# Mutations in a minibinder against a glyoxylase-family hydrolase

The target was a Zn-dependent hydrolase of the glyoxylase family from Verrucomicrobiota.

Target sequence: MKEPIIYTGGELQTNAYLISGKHGYICIDAPQGITSFLKQKKIEVDSLLLTHGHFDHIWEARLIEKTFHCTVYVHPSDFNLVQNSGGVAYMGIKGAVAPPEEIIALPVLAGGSVHWGCNGVEFILFHIPGHSPGSVAFYVPRMHAVFCGDILFAGSIGRTDLPNGNFSALMEGIKNYLFSLPPQTVVYPGHGPSTTIQKEKETNPFFKEKD

Starting binder sequence: MTEKELMQKQLNFPAEFLWKAVLVGKLTKKEEDDWSKRFDDIFDDPQGTAKMIKNLLLELVEVVRQ

Modelled complex:
């Protein structure tokens, strides 16, 4: 278990990640086109983990749920986003995304962390609000990897100036949880290339000149 | 709350779409600013409607889809 399978798709080139579990795969996020990719690659999904409830990360959550009969997890603070299809229904786009039929709450308390086992993989979950109210980073110590959606990017952070955003909470969560991880930990973001905790601590403009 | 107000204030979809389009290199920052002004003009106009916003979104999505 070393590197995830990476799928990037949809109009906004959203990343999803596939991790081998005890039974099939754990899928992290559900961008447009991923279900066809999974079928073509003959990848079976046991569990779908949503980093947050924005439209480009949940686009095919219902389709994955129905295709693989898998369990869908998201933080409860983003239930409203997921249930409203992250706003896609208001665009009038054909095939407005129906929400998953059953959503299971990730068990991390507000602003906290928790050890959590899923499909034979041990995670540490960090609830790091600010980009969305229910943003979660999924740390897998055995892989030396953190899957953080739109919390932290190579050279940037998630946008916080939209409704329900919170810059201070995002910055604090990154500093307290992500920057405390081993420096070689690979960061797998929701958009763009992977990076490391060390690289972002040293070069990310939002954290430069920390005393 | 009107549908236009909901689109602007609670879901904020046009602004998030534009920001992510720049993030992934589908639009330039200048293009984002130009699109943002077009959306703001409709949102700030008391005569602006949700239908006008939806039509502008369809135009934007088509440009990005290329």
């Amino acid at each position: 278990m070393k590197e995830p399978i990476i799928y990037t798709g949809g109009e906004l080139q959203t990343n999803a990640y596939l991790i081998s579990g005890k039974h099939g795969y754990i899928c992290i996020d559900a961008p447009q086109g991923i279900t066809s990719f999974l079928k073509q690659k003959k990848i079976e999904v046991d569990s779908l983990l949503l980093t947050h409830g924005h439209f480009d990360h949940i686009w095919e959550a219902r389709l994955i749920e129905k295709t693989f009969h898998c369990t869908v997890y998201v933080h409860p603070s983003d239930f409203n986003l997921v249930q409203n299809s992250g706003g896609v229904a208001y665009m009038g786009i054909k095939g407005a995304v129906a929400p998953p039929e059953e959503i299971i709450a990730l068990p991390v308390l507000a602003g906290g962390s928790v050890h959590w086992g899923c499909n034979g993989v041990e995670f540490i979950l960090f609830h790091i609000p600010g980009h969305s109210p229910g943003s979660v980073a999924f740390y897998v110590p055995r892989m030396h990897a953190v899957f953080c959606g739109d919390i932290l990017f190579a050279g940037s952070i998630g946008r916080t100036d939209l409704p329900n955003g919170n810059f201070s909470a995002l910055m604090e969560g990154i500093k307290n949880y992500l920057f405390s991880l081993p420096p070689q930990t690979v960061v797998y973001p929701g958009h763009g290339p992977s990076t490391t905790i060390q690289k972002e601590k040293e070069t990310n403009p939002f954290f430069k000149e920390k005393d | 709350m009107t549908e236009k107000e909901l689109m602007q204030k609670q879901l904020n979809f046009p602004a998030e779409f534009l920001w992510k389009a720049v993030l992934v290199g589908k639009l330039t920052k200048k293009e984002e600013d130009d699109w943002s002004k077009r959306f703001d003009d409709i949102f700030d106009d008391p005569q602006g409607t949700a239908k006008m916003i939806k039509n502008l979104l369809l135009e934007l999505v088509e440009v990005v889809r290329q």

All structures and effects on binding were predicted, and none was tested experimentally.

## Ala15→Glu and Leu23→Gln

The mutant carrying Ala15→Glu and Leu23→Gln was expected to be a weaker binder than the template, the best design so far and initially the starting sequence. In the binder's first helix, Ala15 had made a backbone hydrogen bond to target Arg159, and Leu23 had rested against target Phe153 and His191. The mutant could not be placed reliably. Polar glutamine may have suited those rings poorly, but neither mutation was tested alone.

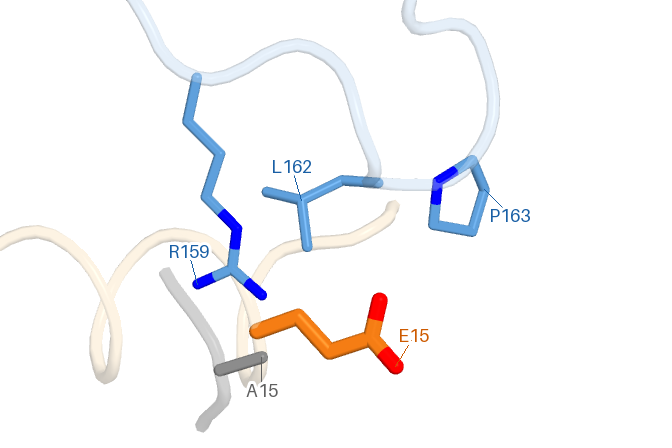
Ala15→Glu, with the old side chain in gray, the new one in orange, and target Arg159, Leu162 and Pro163 in blue. Throughout, dashed lines are the polar contacts of just the one model drawn; a bond that most other predictions lack is treated as absent in the text.

## Lys9→Arg and Leu23→Ala

Pairing Lys9→Arg with Leu23→Ala also weakened predicted binding. Binder Lys9, in the first helix, had only grazed target Pro163, whereas binder Leu23 had lain against two target rings. No dependable binding mode emerged. Alanine was plausibly too short to cover those rings, although the arginine may have contributed.

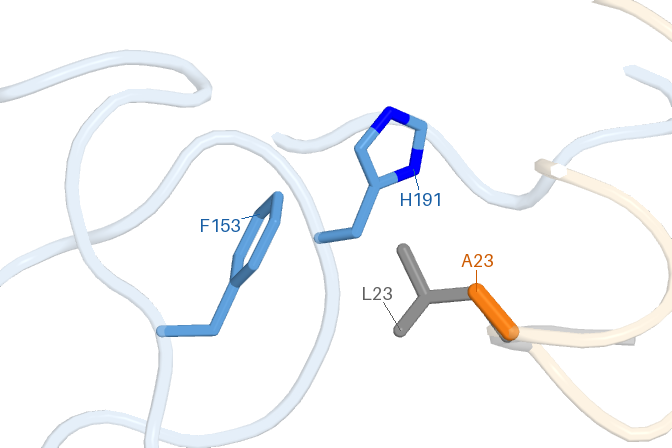
Leu23→Ala beside target Phe153 and His191.

## Met7→Arg and Phe13→Asn

With Met7→Arg and Phe13→Asn, a weaker binder was expected. The first helix had presented Met7 to target Tyr90, and Phe13 to a hydrophobic target patch of Phe55, Val88 and Met91. Both replacements were polar and probably sacrificed nonpolar packing, though the mutant's position was too uncertain to show this.

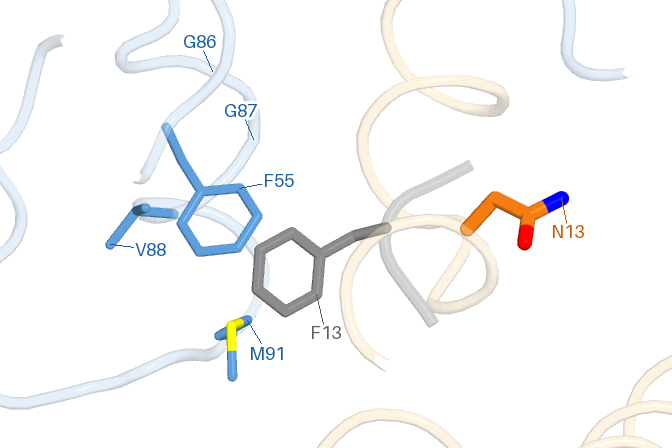
Phe13→Asn, overlaid on the template's pose, near target Phe55, Val88 and Met91.

## Asn12→Tyr and Phe13→Leu

The mutant combining Asn12→Tyr and Phe13→Leu was expected to be a much stronger binder and became the template. Binder Asn12 had packed against target Leu162 and Pro163, which the tyrosine only brushed. Binder Leu13 kept the contacts with target Phe55 and Val88 and exchanged Met91 for Gly87. Leucine preserved hydrophobic character and may have fitted more easily than a rigid ring, but the contacts did not explain so large a gain, and neither mutation could be credited alone.

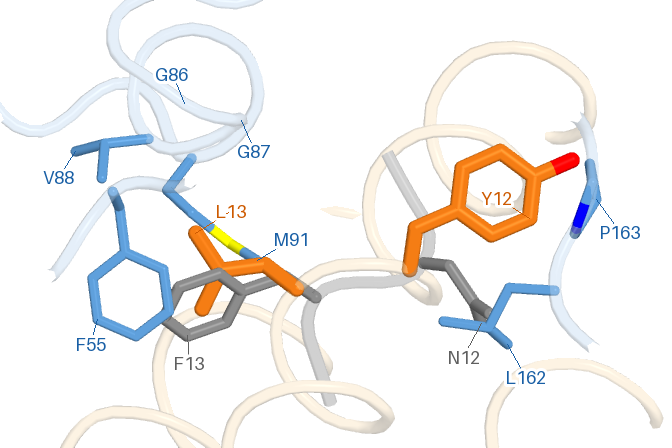
Asn12→Tyr and Phe13→Leu among target Phe55, Gly87, Val88, Met91, Leu162 and Pro163.

## Ala15→Tyr

Ala15→Tyr lowered the expected binding strength relative to the new template. Like alanine, tyrosine made a backbone hydrogen bond to target Arg159 and touched target Leu162. Nearby, binder Leu11 gained contact with target Pro163, while binder Pro14 lost target Met91. The ring thus found no new partner, and its bulk may have shifted the helix.

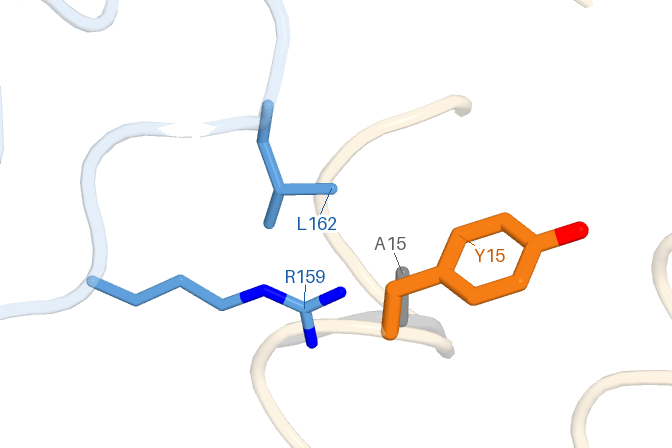
Ala15→Tyr next to target Arg159 and Leu162.

## Leu6→Phe and Lys9→Arg

A much weaker binder was expected from Leu6→Phe together with Lys9→Arg. Both original side chains had leaned on target Tyr90 in the template, and the mutant had no well-defined placement. Larger groups may have crowded that tyrosine, though their separate effects were unknown.

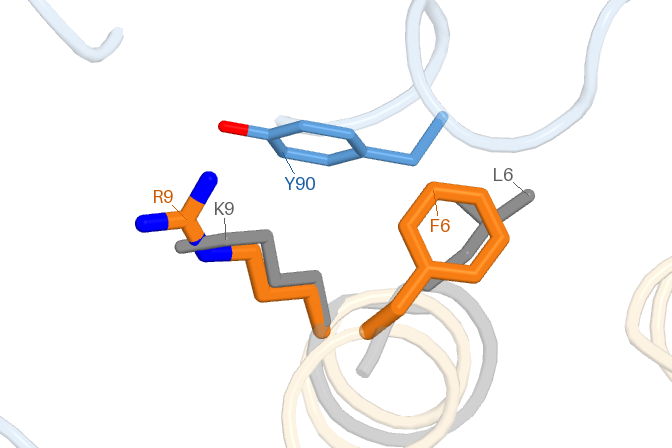
Leu6→Phe and Lys9→Arg, overlaid on the template's pose, around target Tyr90.

## Gln10→Asn and Val24→Phe

Predicted binding fell sharply with Gln10→Asn and Val24→Phe, both in the first helix. Binder Gln10 had hydrogen-bonded to the backbone of target Tyr90 and contacted Tyr90 and Met91, while binder Val24 had nestled against target Leu12, Gln13 and His191. The new complex was uncertain. Asparagine, one methylene shorter, might have missed the hydrogen bond, and phenylalanine might have overfilled the valine's space.

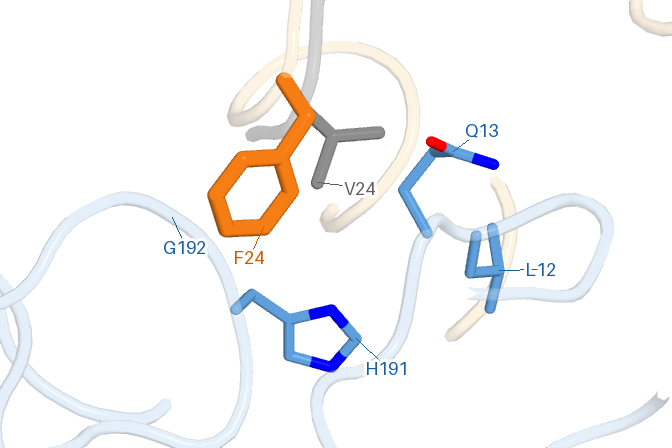
Val24→Phe beside target Leu12, Gln13 and His191.

## Phe17→Val

The Phe17→Val mutant was expected to be a weaker binder. From the first helix, phenylalanine had spanned target Leu12 and Phe55, but valine reached only Phe55. Binder Leu13 traded target Gly87 for Met91, binder Glu16 lost its hydrogen bond to target His131, and binder Lys54 left target Ile93. Reach, as well as hydrophobicity, appeared to matter here.

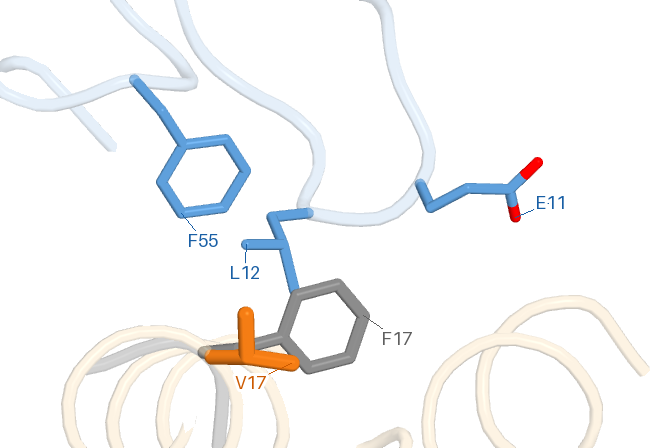
Phe17→Val with target Glu11, Leu12 and Phe55.

## Lys20→Met

Lys20→Met was expected to make the binder much weaker. This first-helix lysine had formed salt bridges with target Asp56 and Asp150, hydrogen-bonded to target His57, and lain along target Leu12 and His191. The mutant could not be positioned with confidence. Methionine offered a similar flexible chain without the charge, suggesting that the ammonium group was what this acidic site required.

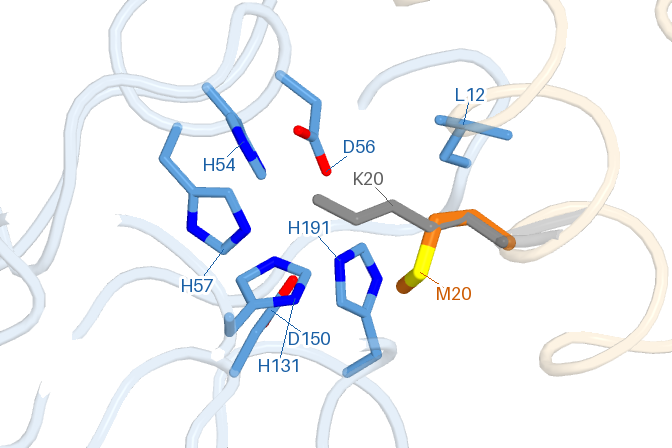
Lys20→Met among target Leu12, Asp56, His57, Asp150 and His191.

## Leu6→Tyr and Phe17→Val

Combining Leu6→Tyr with Phe17→Val gave a much weaker predicted binder. The original residues had contacted target Tyr90 and the target's Leu12–Phe55 surface, respectively, and no trustworthy arrangement was found for their replacements. Because Phe17→Val alone had cost less, the tyrosine probably added to the loss, consistent with the earlier mutant bearing a ring at binder position 6.

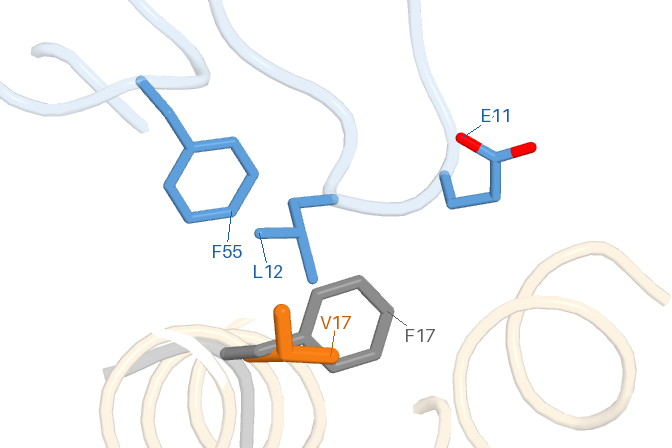
Phe17→Val, overlaid on the template's pose, near target Glu11, Leu12 and Phe55.

## Tyr12→Trp and Leu57→Phe

With Tyr12→Trp and Leu57→Phe, a stronger binder was expected, and both mutations entered the template. Where binder Tyr12 had skimmed the surface, tryptophan settled against target His54, Leu81, Gly86, Gly87 and Leu162. Phe57, in the binder's third helix, retained leucine's contact with target Met91, which binder Leu13 and Ile53 now also reached. Binder Leu13 and Lys54 lost target Gly87 and Ile93, respectively. The broad indole and fuller packing around Met91 were both plausible causes.

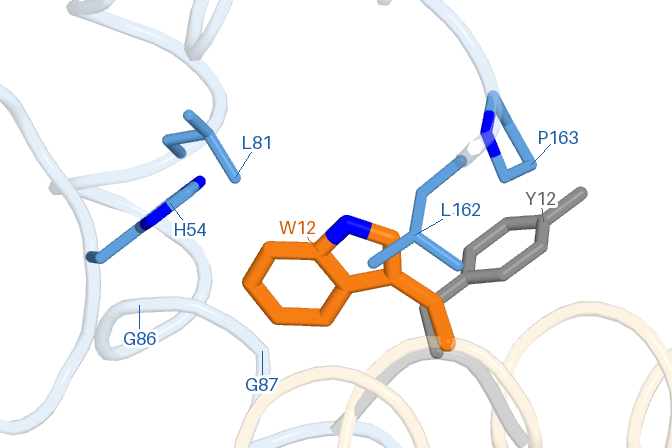
Tyr12→Trp with target His54, Leu81, Gly86, Gly87 and Leu162.

## Leu23→Phe and Lys51→Glu

Leu23→Phe with Lys51→Glu was expected to yield a weaker binder. Phenylalanine met the same target residues as leucine, Phe153 and His191, and binder position 51, in the third helix, made no persistent contact in either form. Binder Trp12, Phe17 and Lys54 gained target Pro163, Glu11 and Ile93, respectively, while binder Ala15 lost target Leu162. These changes did not readily explain the decline.

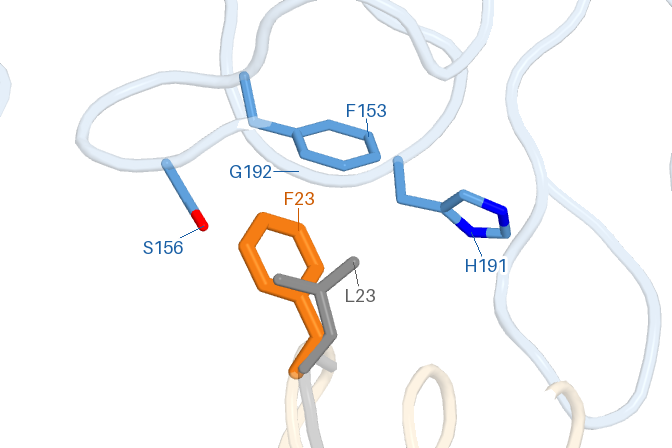
Leu23→Phe beside target Phe153, Ser156 and His191.

## Trp19→Ala and Lys20→Trp

The mutations Trp19→Ala and Lys20→Trp greatly weakened predicted binding. Trp19, in the binder's first helix, had covered target His131, Phe153, Gly158 and Arg159, next to the salt bridges of binder Lys20. The mutant's placement was unresolved. Removing a broad packing surface and replacing the charge with a bulky ring could each have been costly.

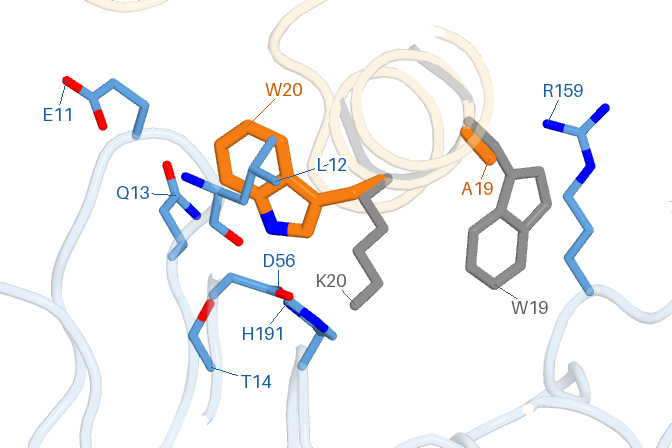
Trp19→Ala and Lys20→Trp, overlaid on the template's pose, near target Leu12, Asp56, Arg159 and His191.

## Ala21→Tyr

The Ala21→Tyr mutant was expected to be a much weaker binder. This first-helix alanine had made only glancing contact with target Leu12, yet its replacement left no reliable model of the complex. There may have been too little room for tyrosine, either against the target or within the binder.

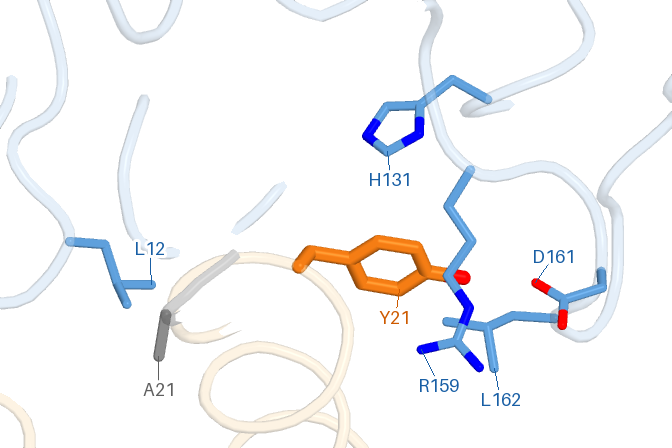
Ala21→Tyr, overlaid on the template's pose, with target Leu12, His131, Arg159 and Leu162.

## Ile53→Leu and Arg65→Glu

Ile53→Leu and Arg65→Glu, both in the third helix, reduced the expected affinity. Binder Arg65 had formed a salt bridge with target Glu11, whereas glutamate put two negative charges together. Binder Leu53 scarcely reached target Met91, against which isoleucine had packed. Binder Leu6 also lost target Tyr90, and binder Lys20 its hydrogen bond to target His57. Repulsion and looser packing may both have contributed.

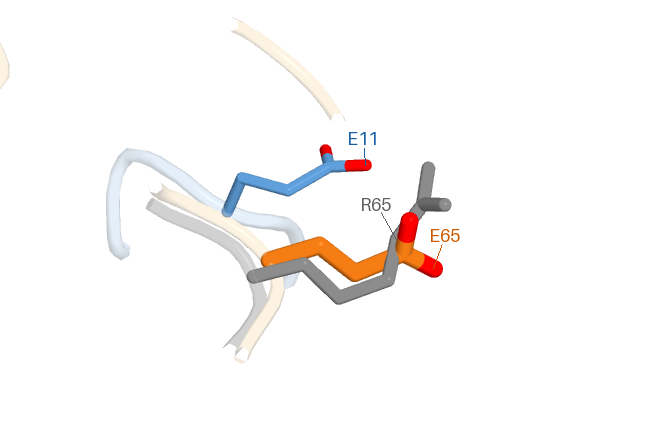
Arg65→Glu next to target Glu11.

## Lys20→Glu and Leu58→Ile

A weaker binder was expected from Lys20→Glu with Leu58→Ile. Glutamate still touched target Leu12 and His191, but replaced the salt bridges with a like charge near target Asp56 and Asp150. In the binder's third helix, Ile58 retained little of leucine's contact with target Ile93. Either change could have hurt, although the contacts did not explain why the loss was milder than with Lys20→Met.

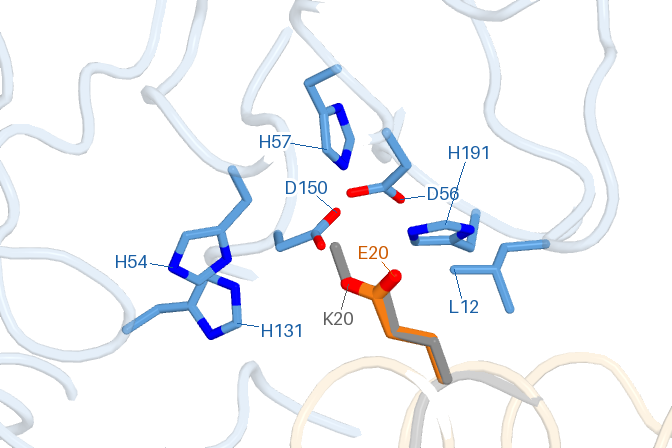
Lys20→Glu among target Leu12, Asp56, Asp150 and His191.

## Glu16→Met

Glu16→Met was expected to give a stronger binder and was carried forward. The first-helix glutamate had hydrogen-bonded to target His54 and His131, but sat near negatively charged target Asp150. Methionine packed against both histidines and kept the contact with target Leu162. Binder Lys54 gained a hydrogen bond to the backbone of target Gly92, while binder Trp12 lost target Leu81 and Gly86, and binder Lys20 lost target His191. Relief of repulsion may have outweighed these losses and the glutamate's hydrogen bonds.

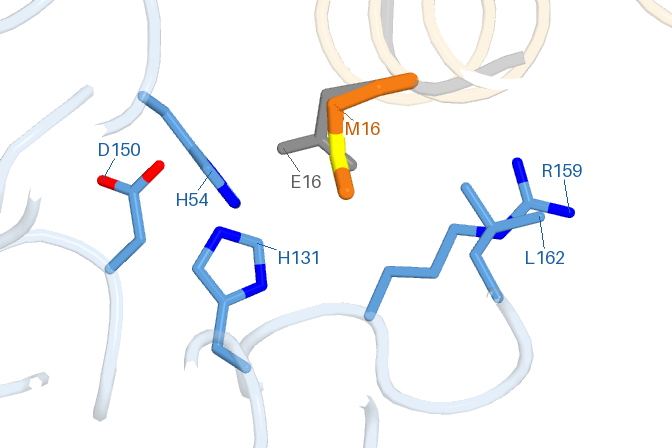
Glu16→Met with target His54, His131, Asp150 and Leu162.

## Lys20→Tyr

With Lys20→Tyr, predicted binding became much weaker. Tyrosine hydrogen-bonded to target His54, His131 and Asp150 and touched target Leu12 and His191. However, the salt bridges and the bond to target His57 disappeared, and binder Trp19 lost target His131. Neutral hydrogen bonds apparently could not substitute for a positive charge between the aspartates.

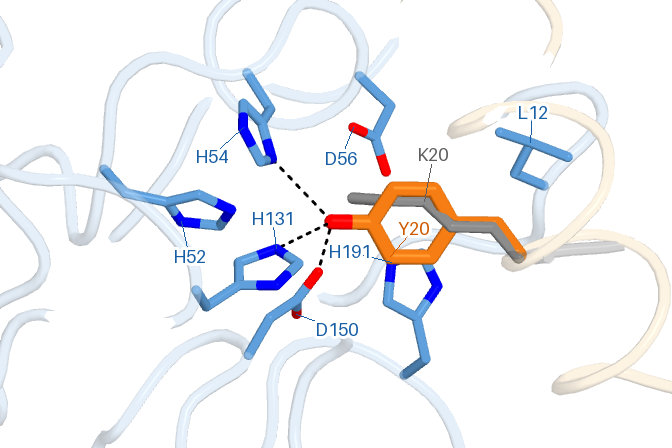
Lys20→Tyr among target His54, Asp56, His131, Asp150 and His191.

## The final design and the target's preferences

The best design carried Asn12→Trp (by way of tyrosine), Phe13→Leu, Glu16→Met and Leu57→Phe, and was expected to be a much stronger binder than the starting sequence.

Final binder sequence: MTEKELMQKQLWLPAMFLWKAVLVGKLTKKEEDDWSKRFDDIFDDPQGTAKMIKNLFLELVEVVRQ

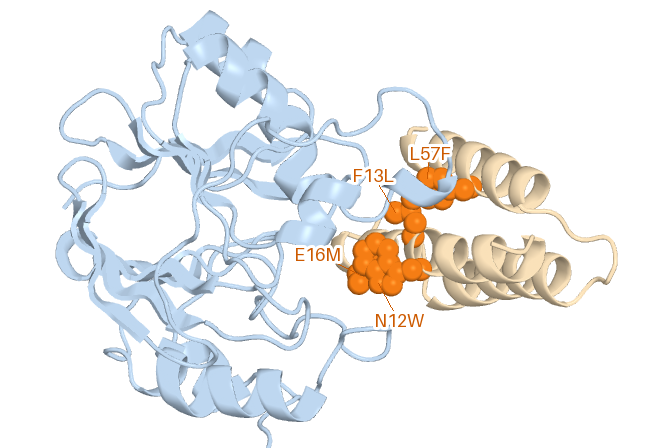
The final complex, with the target in pale blue, the binder in pale orange and the mutated side chains as orange spheres.

The predictions favored a first helix that delivered Lys20 to target Asp56 and Asp150 and surrounded it with largely nonpolar side chains. On the binder, these were tryptophans at 12 and 19, leucines at 13 and 23, methionine rather than glutamate at 16, and a phenylalanine at 17 that spanned target Leu12 and Phe55. Binder Leu6, Lys9 and Gln10 engaged target Tyr90. The third helix added Ile53 and Phe57 against target Met91, Leu58 against target Ile93, and positive Arg65 opposite target Glu11.

Single mutations in the binder argued against removing the charge at 20, shortening 17, or placing tyrosine at the small positions 15 and 21. Less certainly, because the mutations came in pairs, the predictions disfavored polar residues at binder positions 13 and 23, rings at 6, 23 and 24, truncation of 10, 19 or 23, and acidic side chains facing the target's carboxylates.